Researcher: The target is a Spongiibacteraceae protein annotated as polyketide cyclase/dehydrase and lipid transport, possibly a single domain of it: MIIATFIDNGWTRKMVNVHLARDFDIAADKVWALLEDFGNISWAPGIDKTEVIGEGVGMTRRLHIAGMEPIDEVLTAMDKSAMTFSYNIPRGIPMPVTDYSANAKVTPLGEGRCHVDWYGRAEPVGISEKELGAMLTGTYEMLLQWIHDHLTAA

The starting design is a 70-residue minibinder: MSEKKIKQIKRAIKIMRRIIRAVIEDVEEEEEEEDEEDDEDEEKKEEIIRRILKVAKFFLFMIKFFFALL

The predicted pose of the binder on its target:
């Protein structure tokens, strides 16, 4: 099967694409202010230390979690007026994948509400597309809940 | 009192259950292929085990992420 798959689909990548969205009873500018500060990952629990390398597009946030290799997340694009940003994880991603990248968008809904979209894509390594889809979906459900909990604390 | 921590733990469990379901569905599909080939293939069993271990490693990462708040 491997040779037949390579010959038949040798130039076709099996990227898994995931999209999660969530409405927040929180104004778009409050959510965006949190996310546009790419070096500030304090809304995500469980990170022991964060190193910030560089500024603007190309900057890295290096996340240290006890017992793990550091995770490097690199800002690849940001449009502040559209409230969108993109990043990849070239090193330390704790999922069996290659070529991971993601992007998010905040959209005002009026009345102190907003809509947040989170998109991700990666090629699975040694796991099925269905398994990776569940991992990415779960990750983005966690991220969106963490953002909510951070902004509604106090 | 850690009401927020309990809530986060419950969410992690829900997410992990969904991932486990995906693994079970994949294993069931692969068992059907094995039946068509007549014999159990030791190499295929090893591949399935390696895949389960990769998912388990991701679960340990999630557990650390959620429980590190304790």
């Amino acid at each position: 099967m491997i040779i037949a798959t390579f010959i038949d689909n040798g130039w076709t990548r099996k990227m898994v694409n995931v999209h999660l969205a969530r409405d927040f009873d929180i104004a778009a500018d409050k959510v965006w202010a949190l996310l546009e500060d790419f070096g500030n990952i304090s809304w995500a629990p469980g990170i022991d230390k964060t190193e910030v390398i560089g500024e603007g597009v190309g900057m890295t946030r290096r996340l240290h979690i006890a017992g793990m290799e550091p995770i490097d997340e690199v800002l690849t694009a940001m449009d502040k007026s559209a409230m969108t940003f993109s990043y990849n994880i070239p090193r330390g991603i704790p999922m069996p994948v290659t070529d991971y990248s993601a992007n998010a968008k905040v959209t005002p809904l009026g009345e102190g509400r907003c809509h947040v979209d989170w998109y991700g894509r990666a090629e699975p390594v040694g796991i099925s597309e269905k398994e990776l889809g569940a991992m990415l979906t779960g990750t983005y459900e966690m991220l969106l809940q963490w953002i909510h909990d951070h902004l509604t604390a106090a | 009192m850690s009401e927020k921590k309990i809530k986060q733990i419950k969410r992690a469990i829900k997410i992990m259950r969904r991932i486990i379901r995906a693994v079970i569905e994949d294993v069931e599909e692969e068992e059907e292929e094995e039946d068509e080939e007549d014999d159990e293939d030791e190499e295929k069993k090893e591949e399935i085990i390696r895949r389960i271990l990769k998912v388990a490693k991701f679960f340990l990462f999630m557990i650390k992420f959620f429980f590190a708040l304790l």

How does it sit?

Modeller: All structures and binding effects here are computer predictions, with nothing measured. The binder uses two helices. Helix 1 lies along the target's helical stretch from Lys130 to Gln145, mixing hydrophobic packing with salt bridges to Lys130 and Glu141. Helix 2 touches the same stretch and reaches the target's loops around Pro45, Ile65 and Met95. The best design so far serves as the reference for each step, beginning with this one.

Researcher: The first step is p.Arg18Tyr/p.Ala22Ser/p.Phe65Tyr. What happens?

Modeller: Predicted binding is far weaker, and the starting design remains the reference. Originally, binder Arg18 pairs with target Glu141, binder Ala22 rests against target Lys130 and Glu131, and binder Phe65 meets target Ile47, Ile65 and Trp146. The mutations remove a charge and add hydroxyls at packing positions, where they could be costly to bury. The variant has no reliable placement, though, and no single mutation can be blamed.

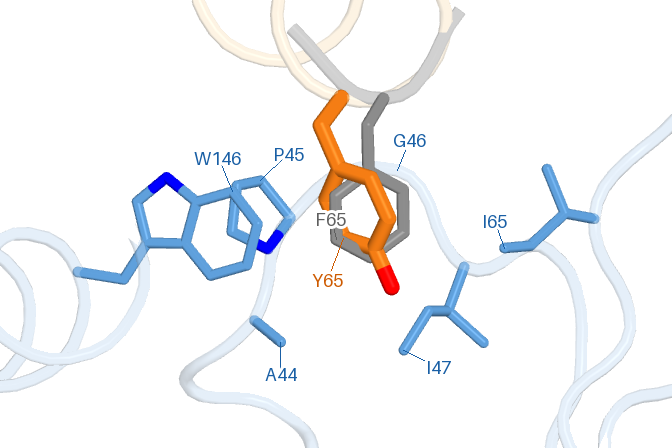
The p.Phe65Tyr mutation, with the old side chain gray, the new one orange, and target residues including Ile47, Ile65 and Trp146 blue. In every panel, a dashed line is a polar contact in that particular model; a bond that most other predictions lack is treated as absent in the text.

Researcher: What about p.Ala22Val, in helix 1?

Modeller: It gives stronger predicted binding and becomes the reference. Valine keeps alanine's contacts with target Lys130 and Glu131 and also reaches Ala134. Long charged side chains have nonpolar stems, and valine's extra methyl groups plausibly fill the space beside them. Elsewhere, target Ile65 loses binder Phe65 as a partner and gains Lys64.

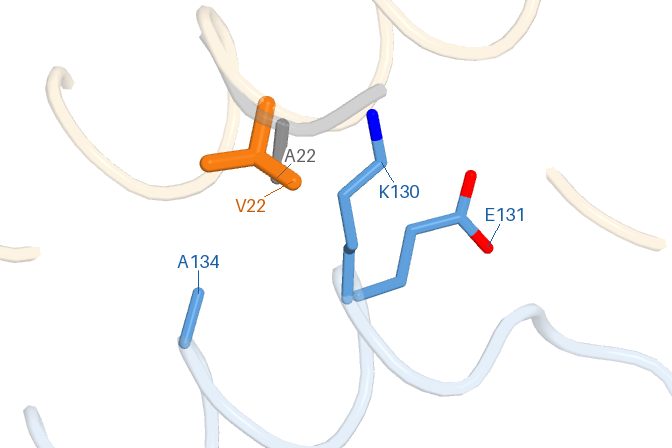
The p.Ala22Val mutation beside target Lys130, Glu131 and Ala134.

Researcher: And p.Phe61Trp, in helix 2?

Modeller: Predicted binding is about the same, so the reference stands. In the reference, binder Phe61 lies against target Ile65, Met68 and Pro94. Tryptophan keeps the last two, while binder Phe65 regains target Ile65. This hydrophobic patch seems to accept a larger ring without rewarding it.

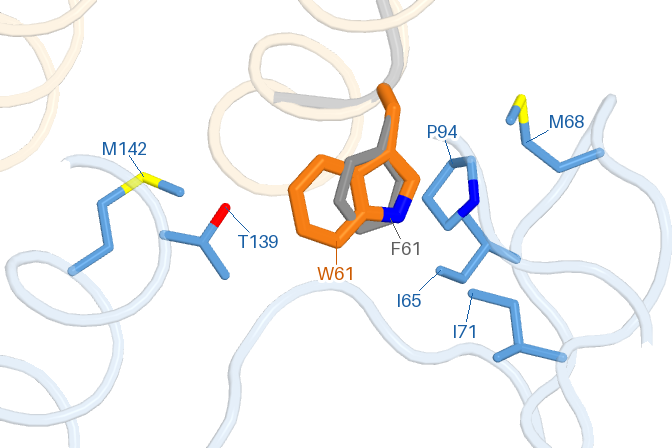
The p.Phe61Trp mutation among target residues including Ile65, Met68 and Pro94.

Researcher: How does p.Lys4Tyr/p.Val22Trp/p.Ala68Ser fare?

Modeller: Predicted binding drops sharply, and none of it is kept. In the reference, binder Lys4 only grazes target Asp149, Thr152 and Ala153, binder Ala68 sits on target Gly46, and binder Val22 fits against the target helix. Tryptophan may be too bulky for valine's place, but with three mutations and no dependable model of the complex, that is a guess.

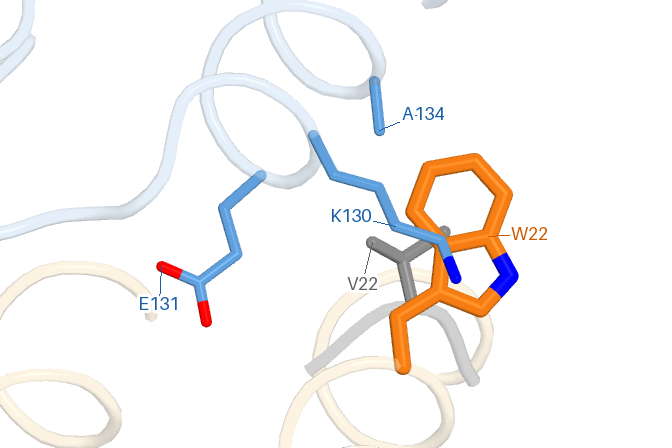
The p.Val22Trp mutation with target Lys130, Glu131 and Ala134.

Researcher: What does p.Ile15Val do?

Modeller: It leaves predicted binding essentially unchanged and is not adopted. Binder Ile15 touches target Gly138 and Met142, whereas the shorter valine reaches only Gly138. Glycine has no side chain, so even a compact residue can cover it. Binder Phe66 picks up Met142, which may offset the loss.

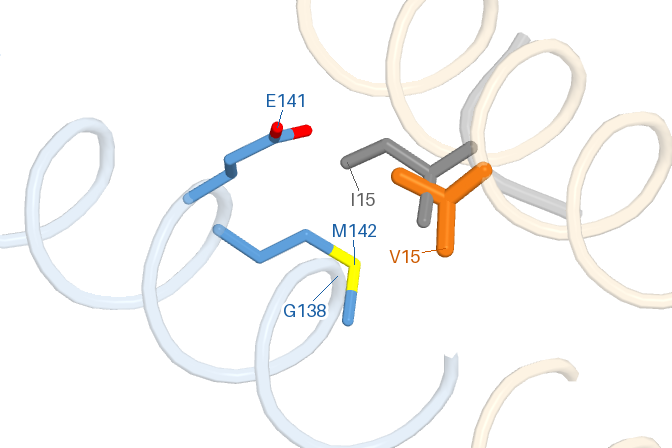
The p.Ile15Val mutation facing target Gly138, Glu141 and Met142.

Researcher: Next is p.Val22Phe/p.Phe61Gln/p.Lys64Leu.

Modeller: The prediction is for much weaker binding, so the reference holds. Binder Val22 gives way to a bulky ring, and binder Phe61 to a polar amide facing the target's hydrophobic loops. Binder Lys64 lies against target Ile65 and Met68 and hydrogen bonds to the backbone of Ala66, a bond leucine's side chain cannot make. Any of these could matter, and the variant's position is too uncertain to separate them.

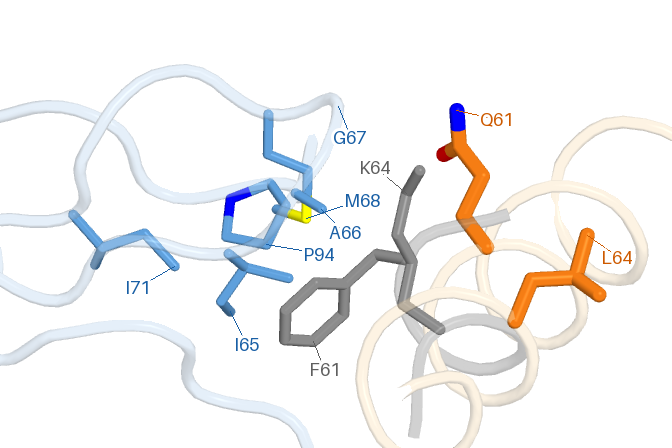
The p.Phe61Gln/p.Lys64Leu mutations near target Ile65, Ala66, Met68 and Pro94.

Researcher: What comes of p.Arg51Lys, in helix 2?

Modeller: Predicted binding is stronger, and this is the new reference, carrying Val22 and Lys51. Arginine lies against target Gly126, Ile127 and Glu131 and forms a salt bridge with Glu131. Lysine keeps all but Gly126. Binder Phe61 gains target Ile71, while binder Val22 loses target Ala134. The slimmer side chain may let the helix settle differently, but the contacts offer no clear explanation.

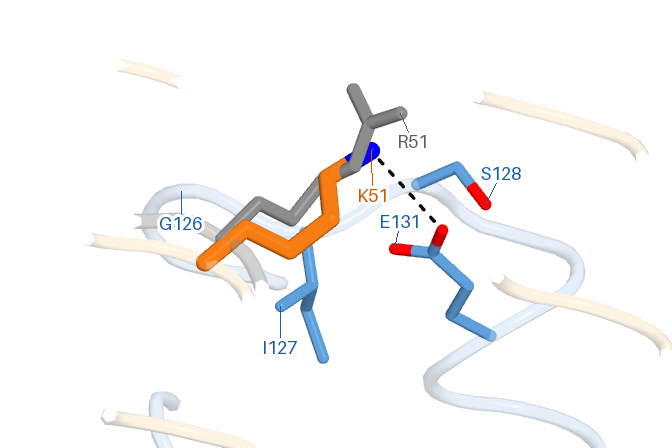
The p.Arg51Lys mutation beside target Gly126, Ile127, Ser128 and Glu131.

Researcher: And p.Phe58Leu, further along that helix?

Modeller: Far weaker binding is predicted, and phenylalanine stays. Binder Phe58 rests against target Met95 and Met135. Leucine touches both and adds Pro96, but binder Met62 loses target Met142 and binder Lys64 loses target Ile65. Methionines pack well against aromatic faces, so I infer that the broad ring provides a fit leucine cannot, even with the same neighbours.

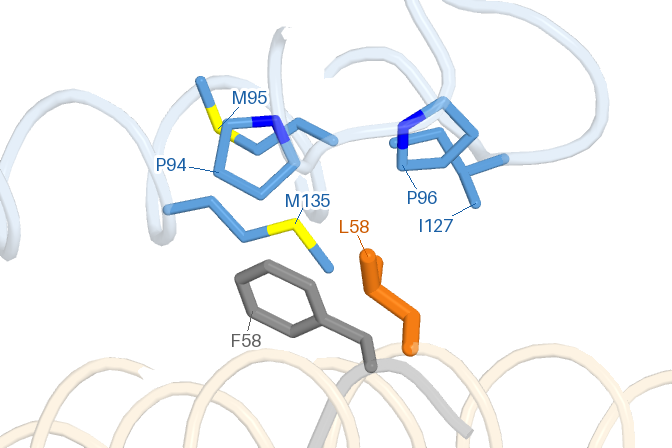
The p.Phe58Leu mutation among target residues including Met95, Pro96 and Met135.

Researcher: What about the neighbouring position, with p.Lys57Arg?

Modeller: There is no appreciable change in predicted binding, and the reference stays. Neither lysine nor arginine makes lasting contact with the target from here. The swap also preserves the positive charge, so there is little for the interface to respond to.

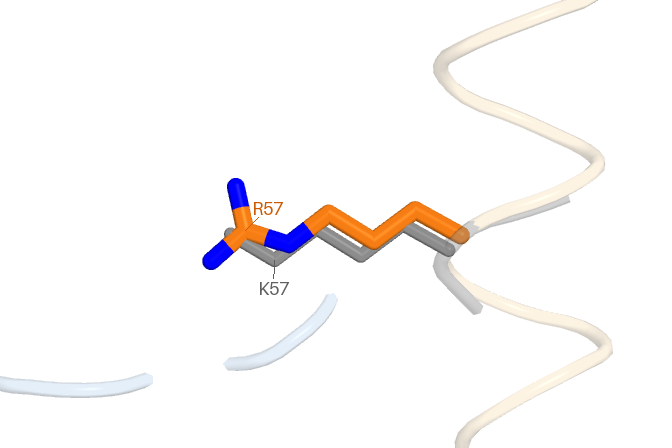
The p.Lys57Arg mutation, with no target residue close enough to be drawn.

Researcher: How does p.Arg11Leu/p.Ile15Val/p.Lys57Arg compare?

Modeller: Predicted binding strengthens, and all three mutations join the reference. Binder Arg11 touches only target Gln145, whereas leucine spreads across Glu141, Met142 and Gln145. Binder Val15 again covers just target Gly138, and Arg57 stays clear of the target. Nearby, binder Lys4 gains a hydrogen bond to the backbone of target Thr152, and binder Gln8 meets target Trp146.

The other two mutations were neutral alone, which suggests that Leu11 helps by covering the methionine that Val15 leaves. But Leu11 never appears without them, so the gain belongs to the combination.

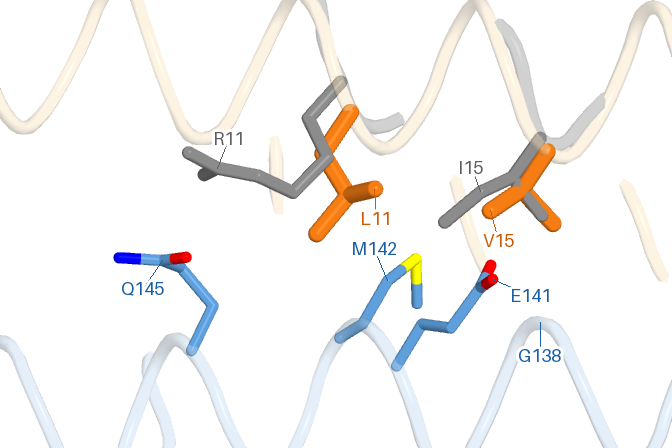
The p.Arg11Leu/p.Ile15Val mutations along target Gly138, Glu141, Met142 and Gln145.

Researcher: Then comes p.Lys7Glu/p.Phe58Ile/p.Phe65Val.

Modeller: That makes predicted binding much weaker, and the set is dropped. Binder Lys7 only brushes target Gln145, and glutamate finds no regular partner. Binder Ile58 keeps target Met135 but trades Met95 for Ile127 and Glu131. Binder Val65 meets target Met142 in place of phenylalanine's Pro45 and Trp146. Losing both rings probably loosens helix 2 from the target's loops, though the separate effects are unresolved.

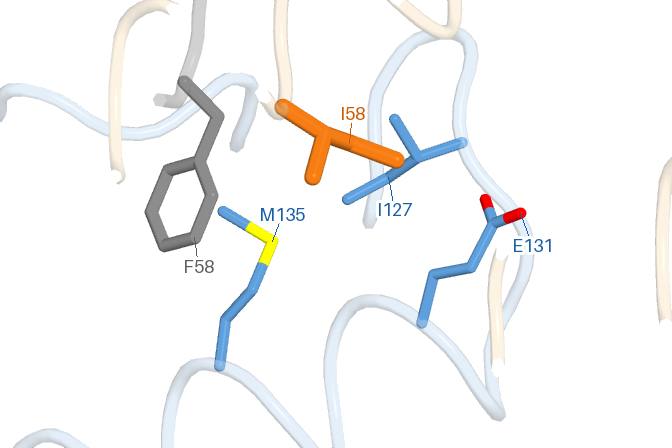
The p.Phe58Ile mutation with target Ile127, Glu131 and Met135.

Researcher: What does p.Phe58Leu do on the present reference?

Modeller: Again predicted binding is far weaker, so Phe58 remains. This time leucine keeps target Met135 but leaves Met95 for Pro96 and Ile127. At the far end of the interface, binder Lys4 loses its hydrogen bonds to target Thr152, and binder Gln8 loses target Trp146. Such distant changes suggest that the ring helps seat the whole binder.

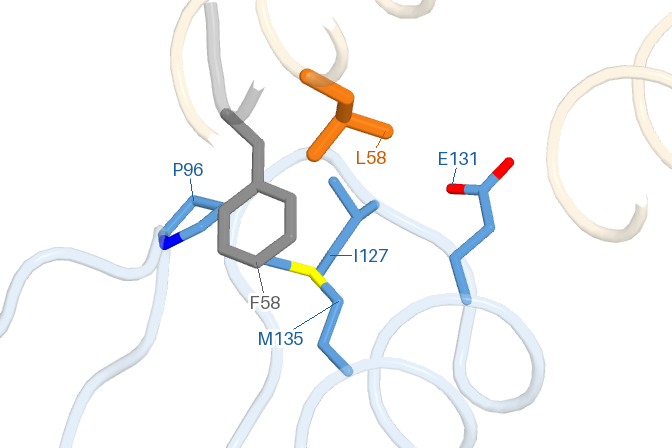
The p.Phe58Leu mutation near target Pro96, Ile127, Glu131 and Met135.

Researcher: And p.Phe61Trp in this background?

Modeller: Predicted binding holds level, and the mutation is not kept. As before, tryptophan retains target Met68 and Pro94 and gives up Ile65, while binder Phe65 now adds target Gly46. Either aromatic side chain appears able to cover this patch.

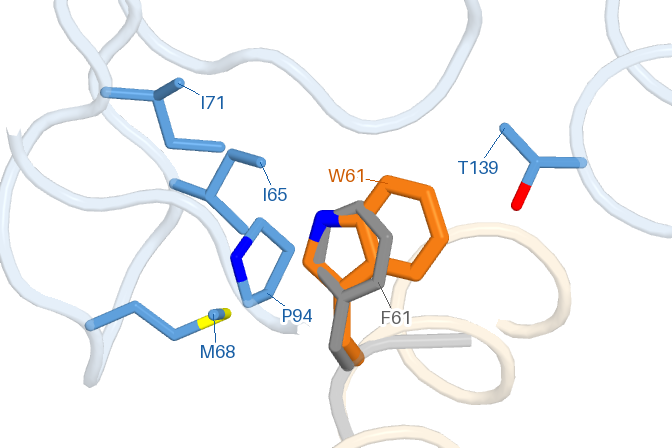
The p.Phe61Trp mutation with target residues including Ile65, Met68 and Pro94.

Researcher: Back in helix 1, what about p.Asp26Thr?

Modeller: It makes little difference to predicted binding, so aspartate stays. Binder Asp26 hydrogen bonds to target Ser128 and forms a salt bridge with Lys130, but it also sits near the negative Glu131. Threonine simply rests against Glu131. Losing the attractions and the repulsion together may roughly cancel out.

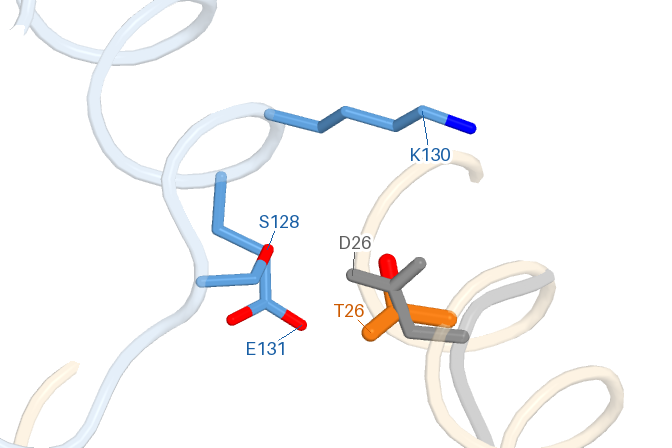
The p.Asp26Thr mutation beside target Ser128, Lys130 and Glu131.

Researcher: How about p.Lys54Leu, in helix 2?

Modeller: Predicted binding is comparable, and the reference is unchanged. Binder Lys54 lies across target Pro96, Val125, Gly126 and Ile127, and leucine keeps all but Val125. The lysine seems to contribute mainly through its hydrocarbon stem, which leucine can imitate. Binder Glu25 also forms a salt bridge with target Lys130, with no evident net benefit.

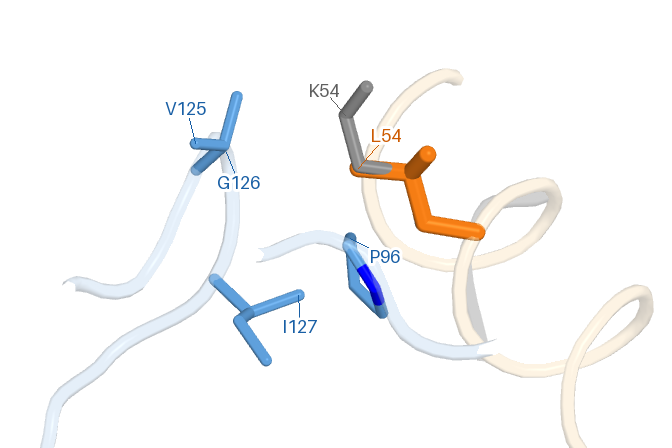
The p.Lys54Leu mutation against target Pro96, Val125, Gly126 and Ile127.

Researcher: What happens with p.Arg18Gln?

Modeller: Predicted binding hardly moves, and arginine is retained. Binder Arg18 forms a salt bridge with target Glu141, while glutamine makes no persistent contact. Surface salt bridges often add little because water solvates the separate charges well. Losing this one therefore seems unlikely to explain the first step's result by itself.

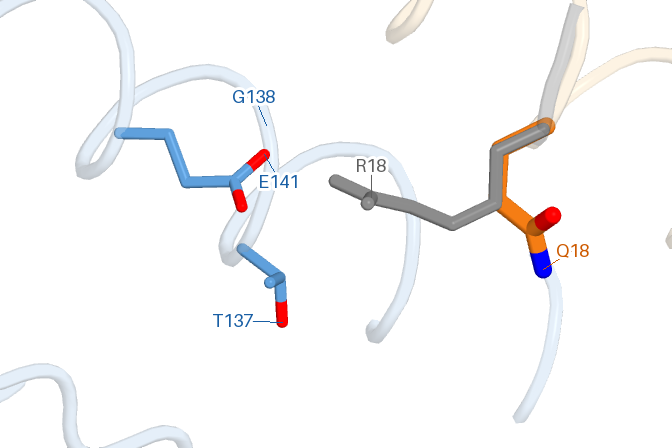
The p.Arg18Gln mutation near target Thr137, Gly138 and Glu141.

Researcher: And p.Phe65Asp?

Modeller: Predicted binding becomes far weaker, so phenylalanine stays. Binder Phe65 sits against target Pro45 and Trp146, while aspartate only skims Gly46. Other contacts shift too: binder Leu11 loses target Glu141, and binder Lys54 loses target Val125 and Gly126. A short charged side chain probably leaves the hydrophobic surface unfilled and resists burial there. The earlier tyrosine and valine variants fit a preference for phenylalanine, although both came with other mutations.

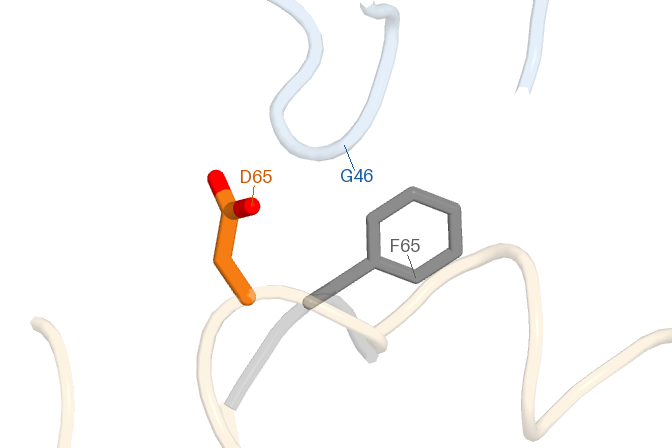
The p.Phe65Asp mutation with target Gly46.

Researcher: Which design comes out best overall?

Modeller: The one carrying p.Arg11Leu/p.Ile15Val/p.Ala22Val/p.Arg51Lys/p.Lys57Arg. Its predicted binding is far stronger than the starting design's, and its interface is modelled with confidence.

Its sequence is: MSEKKIKQIKLAIKVMRRIIRVVIEDVEEEEEEEDEEDDEDEEKKEEIIRKILKVARFFLFMIKFFFALL

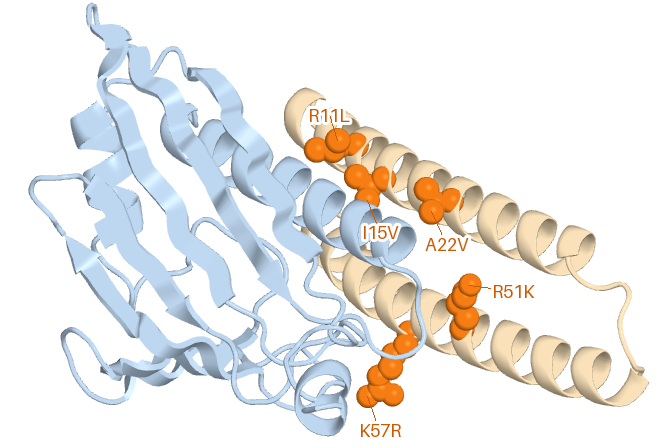
The whole final complex, with the target pale blue, the binder pale orange, and side chains that differ from the start as orange spheres.

Researcher: So what does this target want from a binder?

Modeller: The predictions favor aromatic packing from helix 2: binder Phe58 against target Met95 and Met135, and binder Phe65 against target Pro45 and Trp146. Binder position 61 accepts phenylalanine or tryptophan over target Met68 and Pro94. At binder position 51, lysine is preferred to arginine beside target Glu131.

On helix 1, they favor modest hydrophobic side chains along the target helix: valine at binder position 22, and Leu11 together with Val15 over target Gly138 to Gln145. The charges at binder positions 18, 26 and 54 each look replaceable, and position 57 takes lysine or arginine.

The clearest things to avoid are leucine at binder position 58 and aspartate at 65, each of which greatly weakens predicted binding alone. Large rings at 22, glutamine at 61, isoleucine at 58, and tyrosine or valine at 65 also deserve caution, though that evidence comes only from combined mutations.